A glutamate on an exposed loop marks this site on ThiS, a sulfur carrier protein from Lachnospiraceae. Other glutamates, a hydrophobic patch and the C-terminal tail make up much of the remaining surface. The binder is an antibody Fv. All structures and binding outcomes here come from computation, not measurement.

Target sequence: MVTVNGKYLDVAGQNLAAFLEESGYKPVRIVVEINEEIIPRETYADITFNDGDCVEVVSFMGGGAL

Starting Fv: VH: QVQLVQSGAEVKKPGSSVKVSCKASGYTLNSKAIEWVRQAPGQGLEWMGIILIVYGFTDYNQRFKGRVTITADESTSTAYMELSSLRSEDTAVYYCARRKGLRSYRLDLWGQGTLVTVSS VL: DIVMTQTPLSLSVTPGQPASISCRSSQSLVNSNGYNYLHWYLQKPGQSPQLLIYEASKRASGVPDRFSGSGSGTDFTLKISRVEAEDVGVYYCMQSFTSTLTFGQGTKLEIK

The predicted pose of the binder on its target:
Amino acid sequence: MVTVNGKYLDVAGQNLAAFLEESGYKPVRIVVEINEEIIPRETYADITFNDGDCVEVVSFMGGGAL
Amino acid sequence: QVQLVQSGAEVKKPGSSVKVSCKASGYTLNSKAIEWVRQAPGQGLEWMGIILIVYGFTDYNQRFKGRVTITADESTSTAYMELSSLRSEDTAVYYCARRKGLRSYRLDLWGQGTLVTVSS
Amino acid sequence: DIVMTQTPLSLSVTPGQPASISCRSSQSLVNSNGYNYLHWYLQKPGQSPQLLIYEASKRASGVPDRFSGSGSGTDFTLKISRVEAEDVGVYYCMQSFTSTLTFGQGTKLEIK
């Protein structure tokens, strides 16, 4: 299973770009971090979630605010 | 061997600009944000701004807006902070730091600091 | 900006005795998911700051377990159960709740 913004989701094996689209995220307005590494936008379509991944998706607001 | 190495101390006159470099080694610069923090002599820490290189994103402490420009050069693994229109109260040690974790906000690696002295 | 207020501003401690430093924020630092955006740093004499505690209570890698953090919302505490000579320096709390980070004014710890 995968943790996204502290929530447990059954998305292992799913493509990152597809997940972001289905979730309503606009890639130009967010930063994605997987296992404490920032993911370049051009690679979202190449990334598949692995079981145990810790994912943070945050807006360009920075800090803790949404 | 993971470190941030900053450029050497500078002495500047009021009204001029300073550009401090911060070179990353032992890790990929664009995988984590670089932040800038300053410390006036005998005083506390003041956050200046951040760059997320891979996203081309910068943000600045409003207190410095218009005077601070943060940039990076991925090919040399070097971030830069430029402070313009220098005043004597800008005399400080300037630090770069690596941010680990978008939520946890761990500034887990710091440069050695660069003393900038502004005197007339 | 969120104002971070530390007390005391200086502390003189006999080795082996406990120390306690308080940090109060001008607004709550806890979000709807229960995360506290409050962190503690130590700056030893002549050195750059180093992370001690993140998210109010989590020790950073390599930090001895004599350091502990507690609190939530607006009131936070850093405790050292038995102060050692290497603990001298200035302790800062920092909030990351807003996009503009702010630090407390610092607490200087000395060995008496």
């Amino acid at each position: 299973m995968v943790t996204v913004n502290g929530k447990y989701l059954d998305v292992a094996g799913q493509n990152l770009a597809a997940f972001l689209e289905e979730s309503g995220y606009k890639p130009v307005r967010i930063v994605v971090e997987i296992n404490e590494e920032i993911i370049p936008r051009e690679t979202y379509a190449d990334i598949t979630f692995n079981d145990g991944d810790c994912v943070e998706v945050v807006s360009f607001m920075g800090g803790g605010a949404l | 061997q993971v470190q941030l190495v900053q450029s050497g101390a500078e002495v500047k006159k009021p009204g001029s600009s300073v550009k401090v470099s911060c070179k990353a080694s032992g890790y990929t610069l664009n995988s984590k944000a670089i932040e800038w923090v300053r410390q006036a002599p005998g005083q506390g820490l003041e956050w200046m701004g951040i760059i997320l290189i891979v996203y081309g994103f910068t943000d600045y402490n409003q207190r410095f807006k218009g005077r601070v420009t943060i940039t990076a050069d991925e090919s040399t693994s070097t971030a830069y902070m430029e402070l313009s229109s220098l005043r004597s109260e800008d005399t400080a040690v300037y630090y770069c730091a690596r941010r680990k974790g978008l939520r946890s906000y761990r500034l887990d690696l710091w440069g050695q600091g660069t003393l900038v002295t502004v005197s007339s | 900006d969120i104002v971070m207020t530390q007390t005391p501003l200086s502390l003189s401690v006999t080795p082996g005795q406990p120390a306690s430093i308080s940090c109060r924020s001008s607004q709550s630092l806890v979000n709807s998911n229960g995360y506290n955006y409050l962190h503690w740093y130590l700056q030893k004499p002549g050195q750059s700051p180093q992370l001690l505690i993140y998210e109010a209570s989590k020790r950073a890698s390599g930090v001895p377990d004599r350091f502990s953090g507690s609190g939530s919302g607006t009131d936070f505490t850093l405790k050292i159960s038995r102060v050692e000579a290497e603990d001298v320096g200035v302790y800062y709390c920092m909030q990351s709740f807003t996009s503009t980070l702010t630090f407390g004014q610092g607490t200087k710890l000395e060995i008496k």

H: and L: mark the binder's heavy and light chains, each numbered sequentially, and target residues have no prefix. Each mutant is built on the running best, initially the starting Fv.

The first mutant pairs H:V54F with H:L102H. In CDR-H2, H:V54 rests on P40. In CDR-H3, H:L102 covers the strand residues V31, E33, E56 and V58, and its backbone hydrogen-bonds to E33. Relative to the running best, the pair is likely very detrimental to binding. The model cannot place this mutant reliably, so no contacts explain the loss.

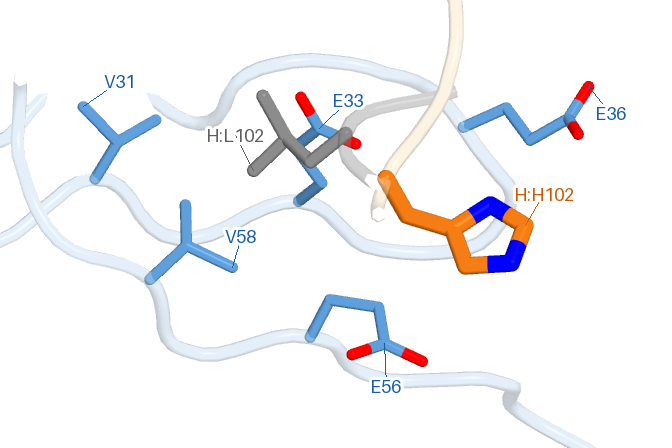
H:L102H near V31, E33, E56 and V58, with the old side chain gray, the new one orange and target residues blue. These views use one predicted model apiece and draw its polar contacts as dashes; the description keeps to bonds found in a majority of the models.

L:Y37R replaces a CDR-L1 tyrosine that grazes G64. The variant brings no predicted gain or loss and is set aside. The arginine finds no lasting partner, although H:K32 gains a hydrogen bond to the E36 backbone. The position seems peripheral.

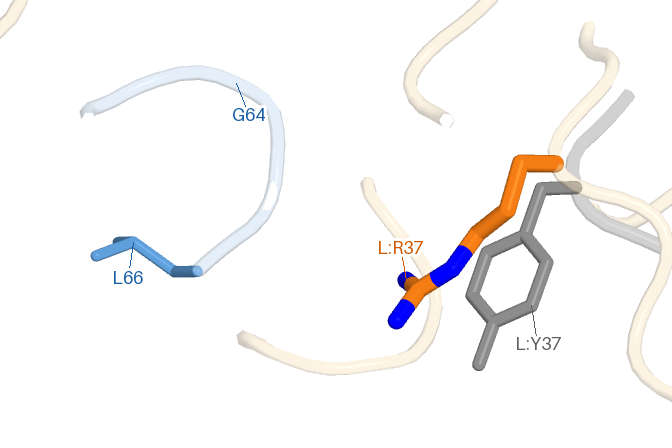
L:Y37R beside G64 and L66.

H:K100A removes a CDR-H3 lysine that lies against E36 in a salt bridge, while L:L101R replaces a CDR-L3 leucine with no stable contact. Against the running best, the pair likely wins on binding, and both mutations carry forward. The alanine only brushes E36, and the arginine L66. Elsewhere, H:R99 hydrogen-bonds to the L66 backbone, H:K32 to the E36 backbone, and H:V54 reaches I38, while H:G101 loses its bond to E33. The lysine's bridge appears dispensable, and a better hold on the tail may explain the gain.

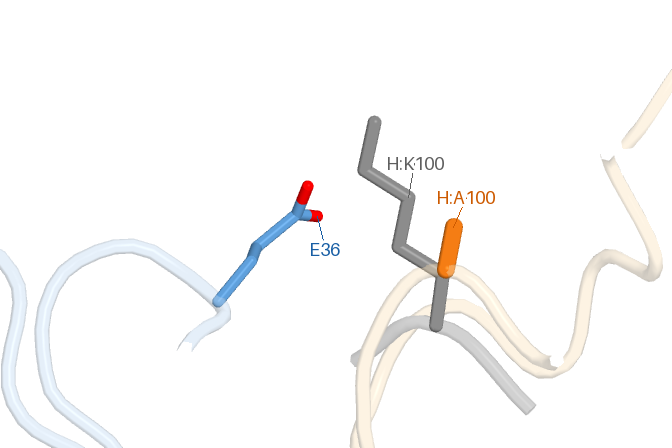
H:K100A beside E36.

H:S104F changes a CDR-H3 serine without a regular partner, and L:R101W changes the arginine near L66. The model expects binding to fall sharply. Neither ring engages the target, and H:R99 loses its bond to L66, though H:Y105 meets G64. The added bulk may disturb how the tail sits.

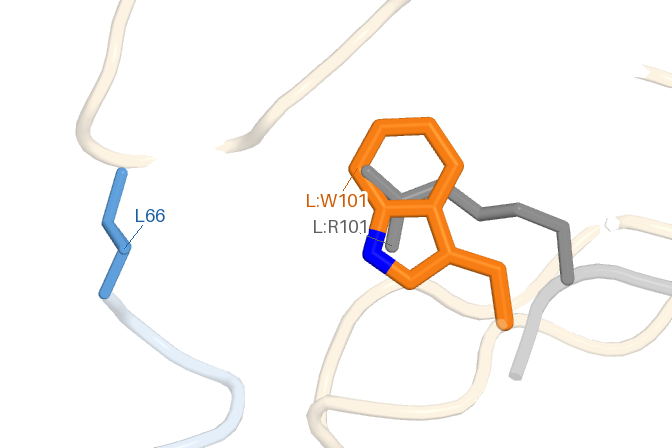
L:R101W beside L66.

H:R103K shortens a CDR-H3 side chain that leans on E56 and forms a salt bridge with it. In this model, it leaves the binder no better or worse at binding, so arginine stays. Lysine keeps the packing without the bridge, and H:L102 picks up I38. That bridge probably contributes little.

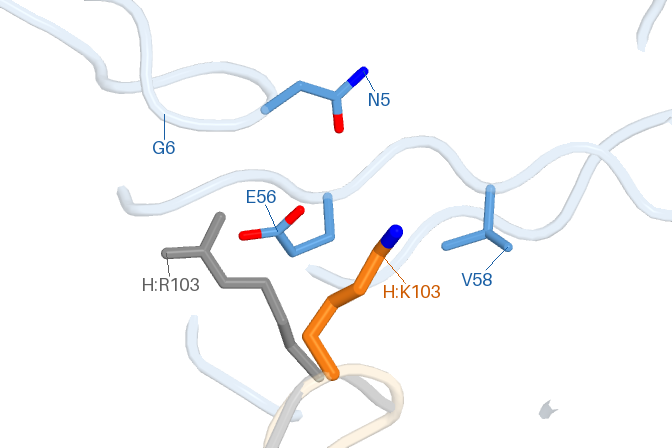
H:R103K near N5, G6, E56 and V58.

H:S31G removes a CDR-H1 hydroxyl that hydrogen-bonds to E37, and L:R101L restores leucine where arginine skims L66. Together they are likely detrimental to binding. Glycine preserves the backbone pairing with I38 but loses E37, and leucine has no settled contact. H:R99 again loses its bond to L66, suggesting that L:R101 supports this arrangement.

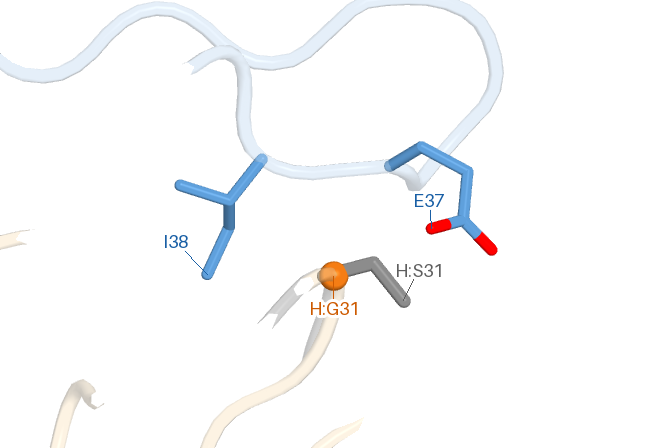
H:S31G beside E37 and I38.

H:Y55T comes with H:R99G. The CDR-H2 tyrosine lies against V31, I38 and R41 and hydrogen-bonds to Y44 and the backbones of V32 and I39. The CDR-H3 arginine holds L66. This variant is a drop, predicted to bind worse. Threonine scarcely reaches V31 and R41, glycine lets go of the tail, and the H:R103 bridge to E56 disappears. Both replacements are probably too short for the original contacts.

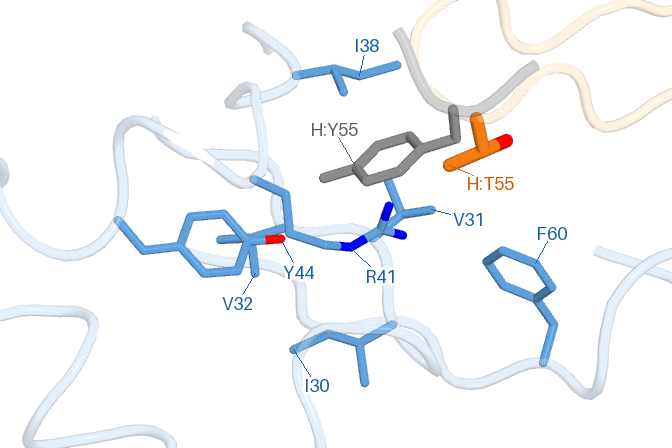
H:Y55T among V31, I38, R41 and Y44.

H:L102D alters the leucine on V31 and E33, and H:Y105H alters a CDR-H3 tyrosine that lightly touches A65. Against the running best, they likely lose heavily on binding. No dependable pose emerges. A carboxylate near E33 and E56 could be repelled, but its effect cannot be separated from the histidine's.

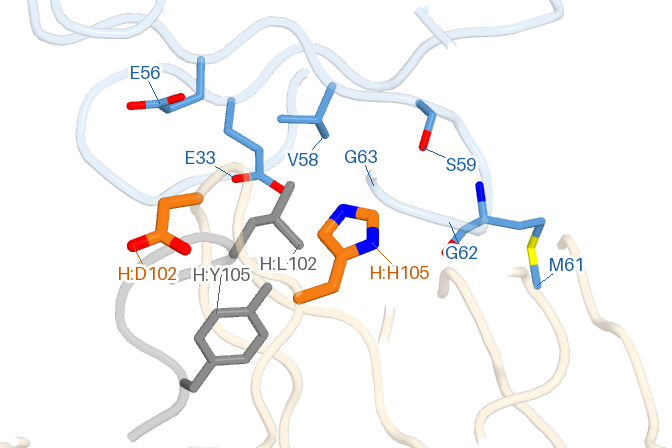
H:L102D and H:Y105H with E33, E56, V58 and G63.

H:S104D changes the noncontacting serine, and H:R106E changes a CDR-H3 arginine salt-bridged to E36. The model expects binding to fall steeply. The mutant's placement is uncertain, but adding acids to a loop that faces glutamates plausibly turns attraction into repulsion.

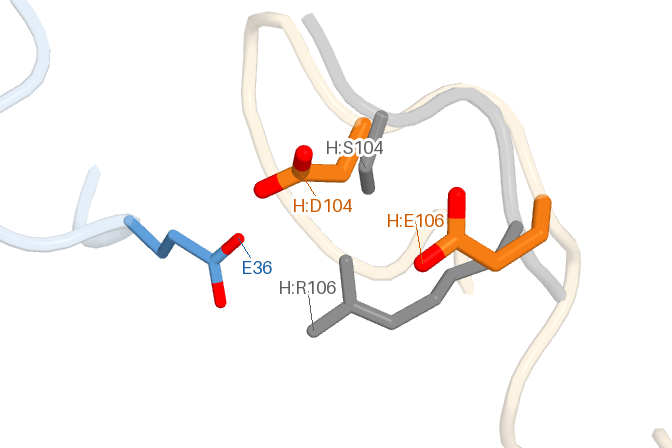
H:R106E and H:S104D near E36, overlaid on the earlier design's pose.

H:K32G removes the CDR-H1 lysine that hydrogen-bonds to the E36 backbone. In this model, it leaves the binder far worse at binding, with no convincing docked structure. Here a single mutation is responsible. The lost bond, the lost positive charge and a more flexible loop could all contribute.

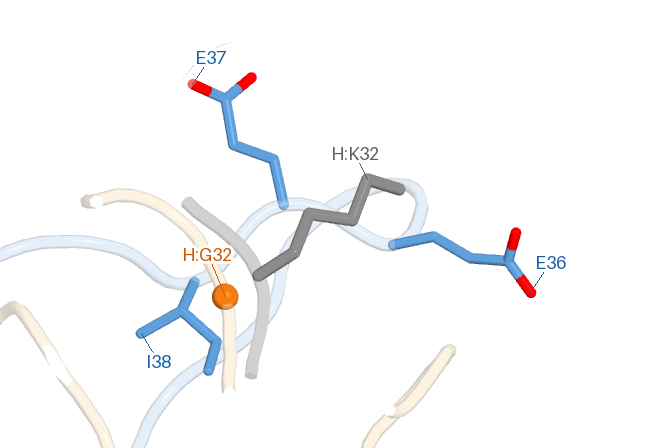
H:K32G beside E36, E37 and I38.

H:Y55E replaces the tyrosine against V31, I38 and R41, and H:L102H replaces the leucine over V31 and E33. The combination is likely detrimental to binding. Glutamate forms a salt bridge with R41, and histidine hydrogen-bonds to E33 while touching V58 and L66. H:R99 gains a bridge to E33 as H:R103 leaves E56. The new polar contacts apparently cannot repay what is lost, including the tyrosine's broad packing.

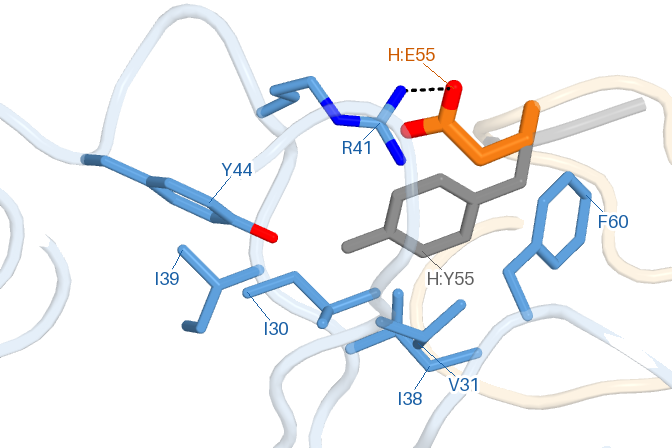
H:Y55E among V31, I38, R41 and Y44.

H:V54I and H:F57I both lie in CDR-H2, where valine contacts I38 and P40 and phenylalanine contacts F60 and L66. This variant is a keeper, predicted to bind better, and becomes the running best. Each isoleucine retains those partners. H:L52 now meets I38, while H:Y55 gives up I38 and trades its backbone bonds with V32 and I39 for one with R41. The branched side chains may fit this hydrophobic patch more snugly, though neither can be credited alone.

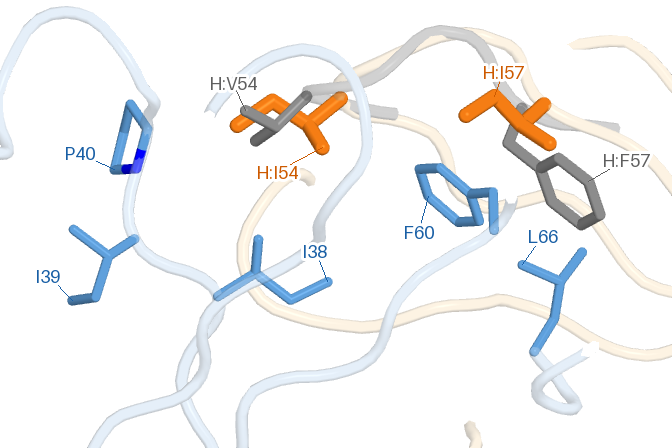
H:F57I and H:V54I with I38, P40, F60 and L66.

H:L102F enlarges the leucine that now spans V31, E33, E56 and V58. H:Y105R replaces a tyrosine that lies on A65 and L66 and bonds to the A65 backbone. Against the running best, the pair likely wins on binding, and both are kept. Phenylalanine retains the leucine's contacts and adds L66, while arginine keeps the tail packing without the hydrogen bond. L:N33 reaches G6, but H:L52 leaves I38 and H:I57 leaves L66. Wider coverage or extra positive charge near an acidic target could account for the gain.

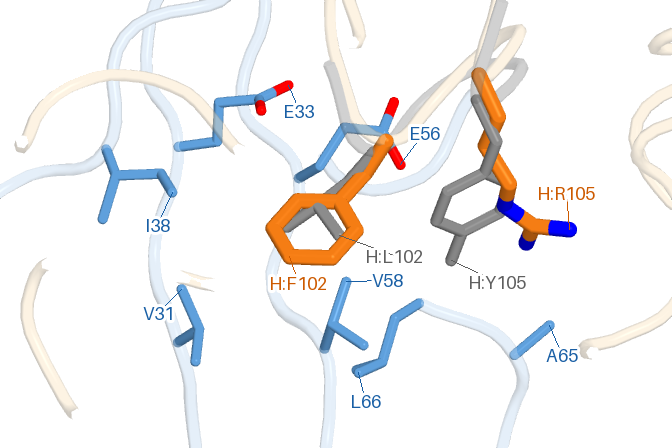
H:L102F and H:Y105R with V31, E33, V58, A65 and L66.

H:I54V trims the isoleucine on I38 and P40, and H:F102S removes the ring lying across the strands and L66. The model expects binding to hold, and the running best is unchanged. Valine keeps both partners. Serine loses the packing but adds a side-chain hydrogen bond to E33 alongside the backbone one, and H:Y55 returns to I38, I39 and Y44. These contacts may compensate, so a large residue at H:102 does not seem essential.

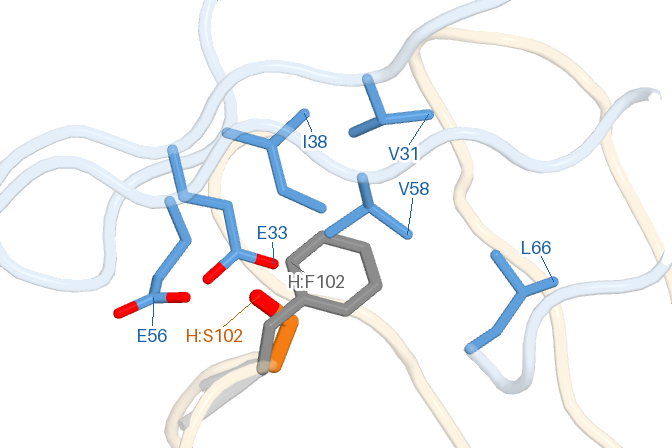
H:F102S near V31, E33, E56, V58 and L66.

H:R99E reverses the charge of an arginine that now bridges to E33 and rests on L66, while H:A100L enlarges the alanine at the edge of E36. In this model, they leave the binder much worse at binding. Leucine settles against E36, but glutamate loses the bridge and hardly reaches L66, and H:K32 loses its bond to E36. Repulsion from E33 and crowding at E36 are both plausible causes.

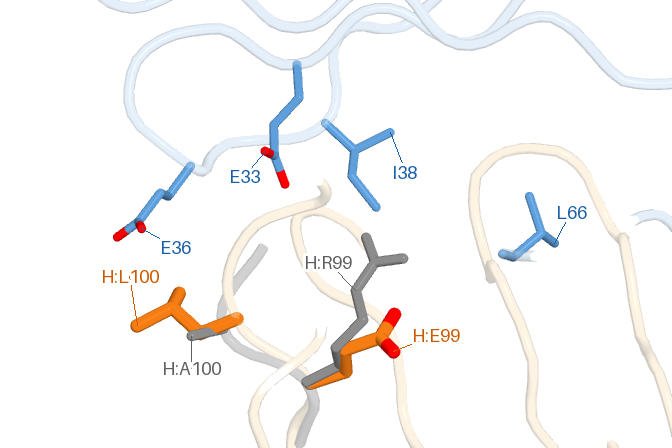
H:R99E and H:A100L with E33, E36, I38 and L66.

H:K32R and H:R106E change two partners of E36, the lysine bonded to its backbone and the arginine paired with its carboxylate. Relative to the running best, they are likely detrimental to binding. H:R32 keeps the bond and adds packing and a salt bridge, but H:E106 and H:D108 both sit close to E36. Their repulsion probably outweighs the new bridge.

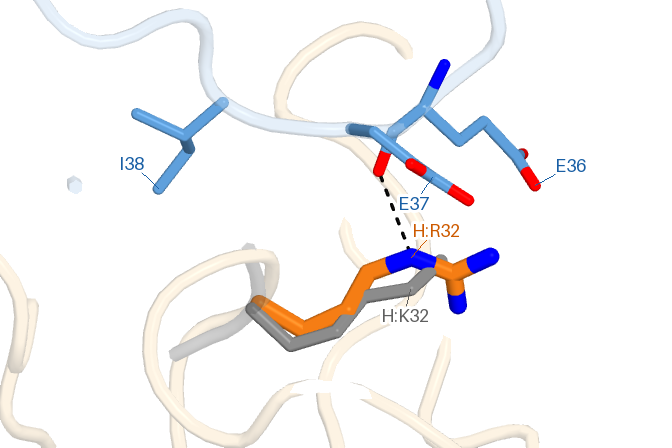
H:K32R beside E36, E37 and I38.

H:N30F replaces a CDR-H1 asparagine that grazes I38, and H:R105W replaces the arginine on A65 and L66. The variant is a drop, predicted to bind far worse. Phenylalanine finds P40 and tryptophan retains L66, yet H:R99, H:F102 and L:R101 all lose contacts with L66. A dislodged tail may be the cause, though either mutation could contribute.

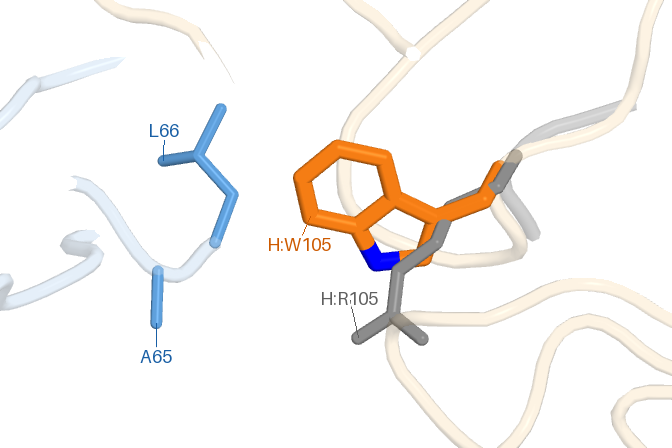
H:R105W beside A65 and L66.

H:I53P changes a CDR-H2 isoleucine with no persistent target contact. Against the running best, it likely wins on binding and is kept. Proline also stays clear of the target. L:S99 gains a hydrogen bond to the A65 backbone, while H:R99 loses its packing against L66, and H:F102 against V31 and E33. These contacts do not explain the gain, but proline may stiffen the loop in a useful shape.

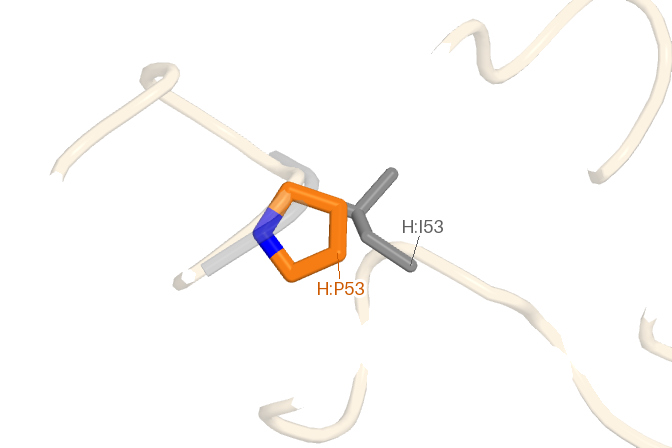
Close-up of H:I53P.

The best design overall carries H:I53P, H:V54I, H:F57I, H:K100A, H:L102F, H:Y105R and L:L101R, and is predicted to bind far better than the start.

Final Fv: VH: QVQLVQSGAEVKKPGSSVKVSCKASGYTLNSKAIEWVRQAPGQGLEWMGIILPIYGITDYNQRFKGRVTITADESTSTAYMELSSLRSEDTAVYYCARRAGFRSRRLDLWGQGTLVTVSS VL: DIVMTQTPLSLSVTPGQPASISCRSSQSLVNSNGYNYLHWYLQKPGQSPQLLIYEASKRASGVPDRFSGSGSGTDFTLKISRVEAEDVGVYYCMQSFTSTRTFGQGTKLEIK

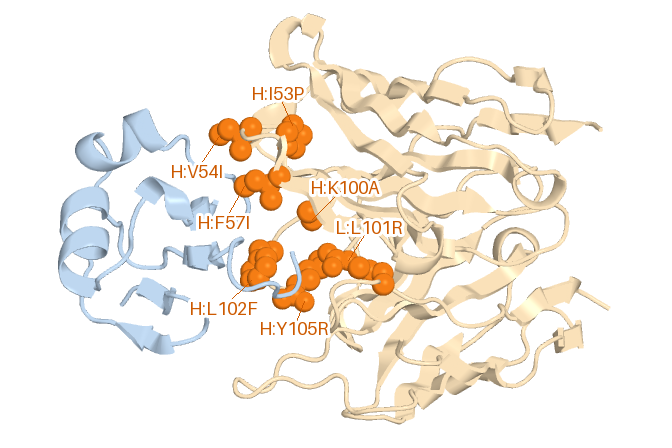
The final complex, with the target pale blue, the binder pale orange and side chains that differ from the start as orange spheres.

The predictions favor a binder that meets the glutamates of ThiS with well-placed positive side chains: H:K32 at the E36 backbone, H:R106 at its carboxylate and H:R99 at E33. The salt bridges from H:100 and H:103 appear optional. The hydrophobic patch suits branched aliphatic residues at H:54 and H:57, against I38, P40 and F60, with tyrosine at H:55 over V31 and R41 and proline at H:53. Backbone hydrogen bonds tie H:31 to I38 and H:102 to E33, where either a packing ring or a hydrogen-bonding serine seems workable. The tail at A65 and L66 is held by H:I50, H:L52, H:F102, L:S99 and L:R101.

The model disfavors mutants that put acids into CDR-H3, strip the side chain from H:32, replace H:Y55 or bring tryptophan near the tail. Apart from H:K32G, these warnings rest on paired mutations, so they are less certain for any single position.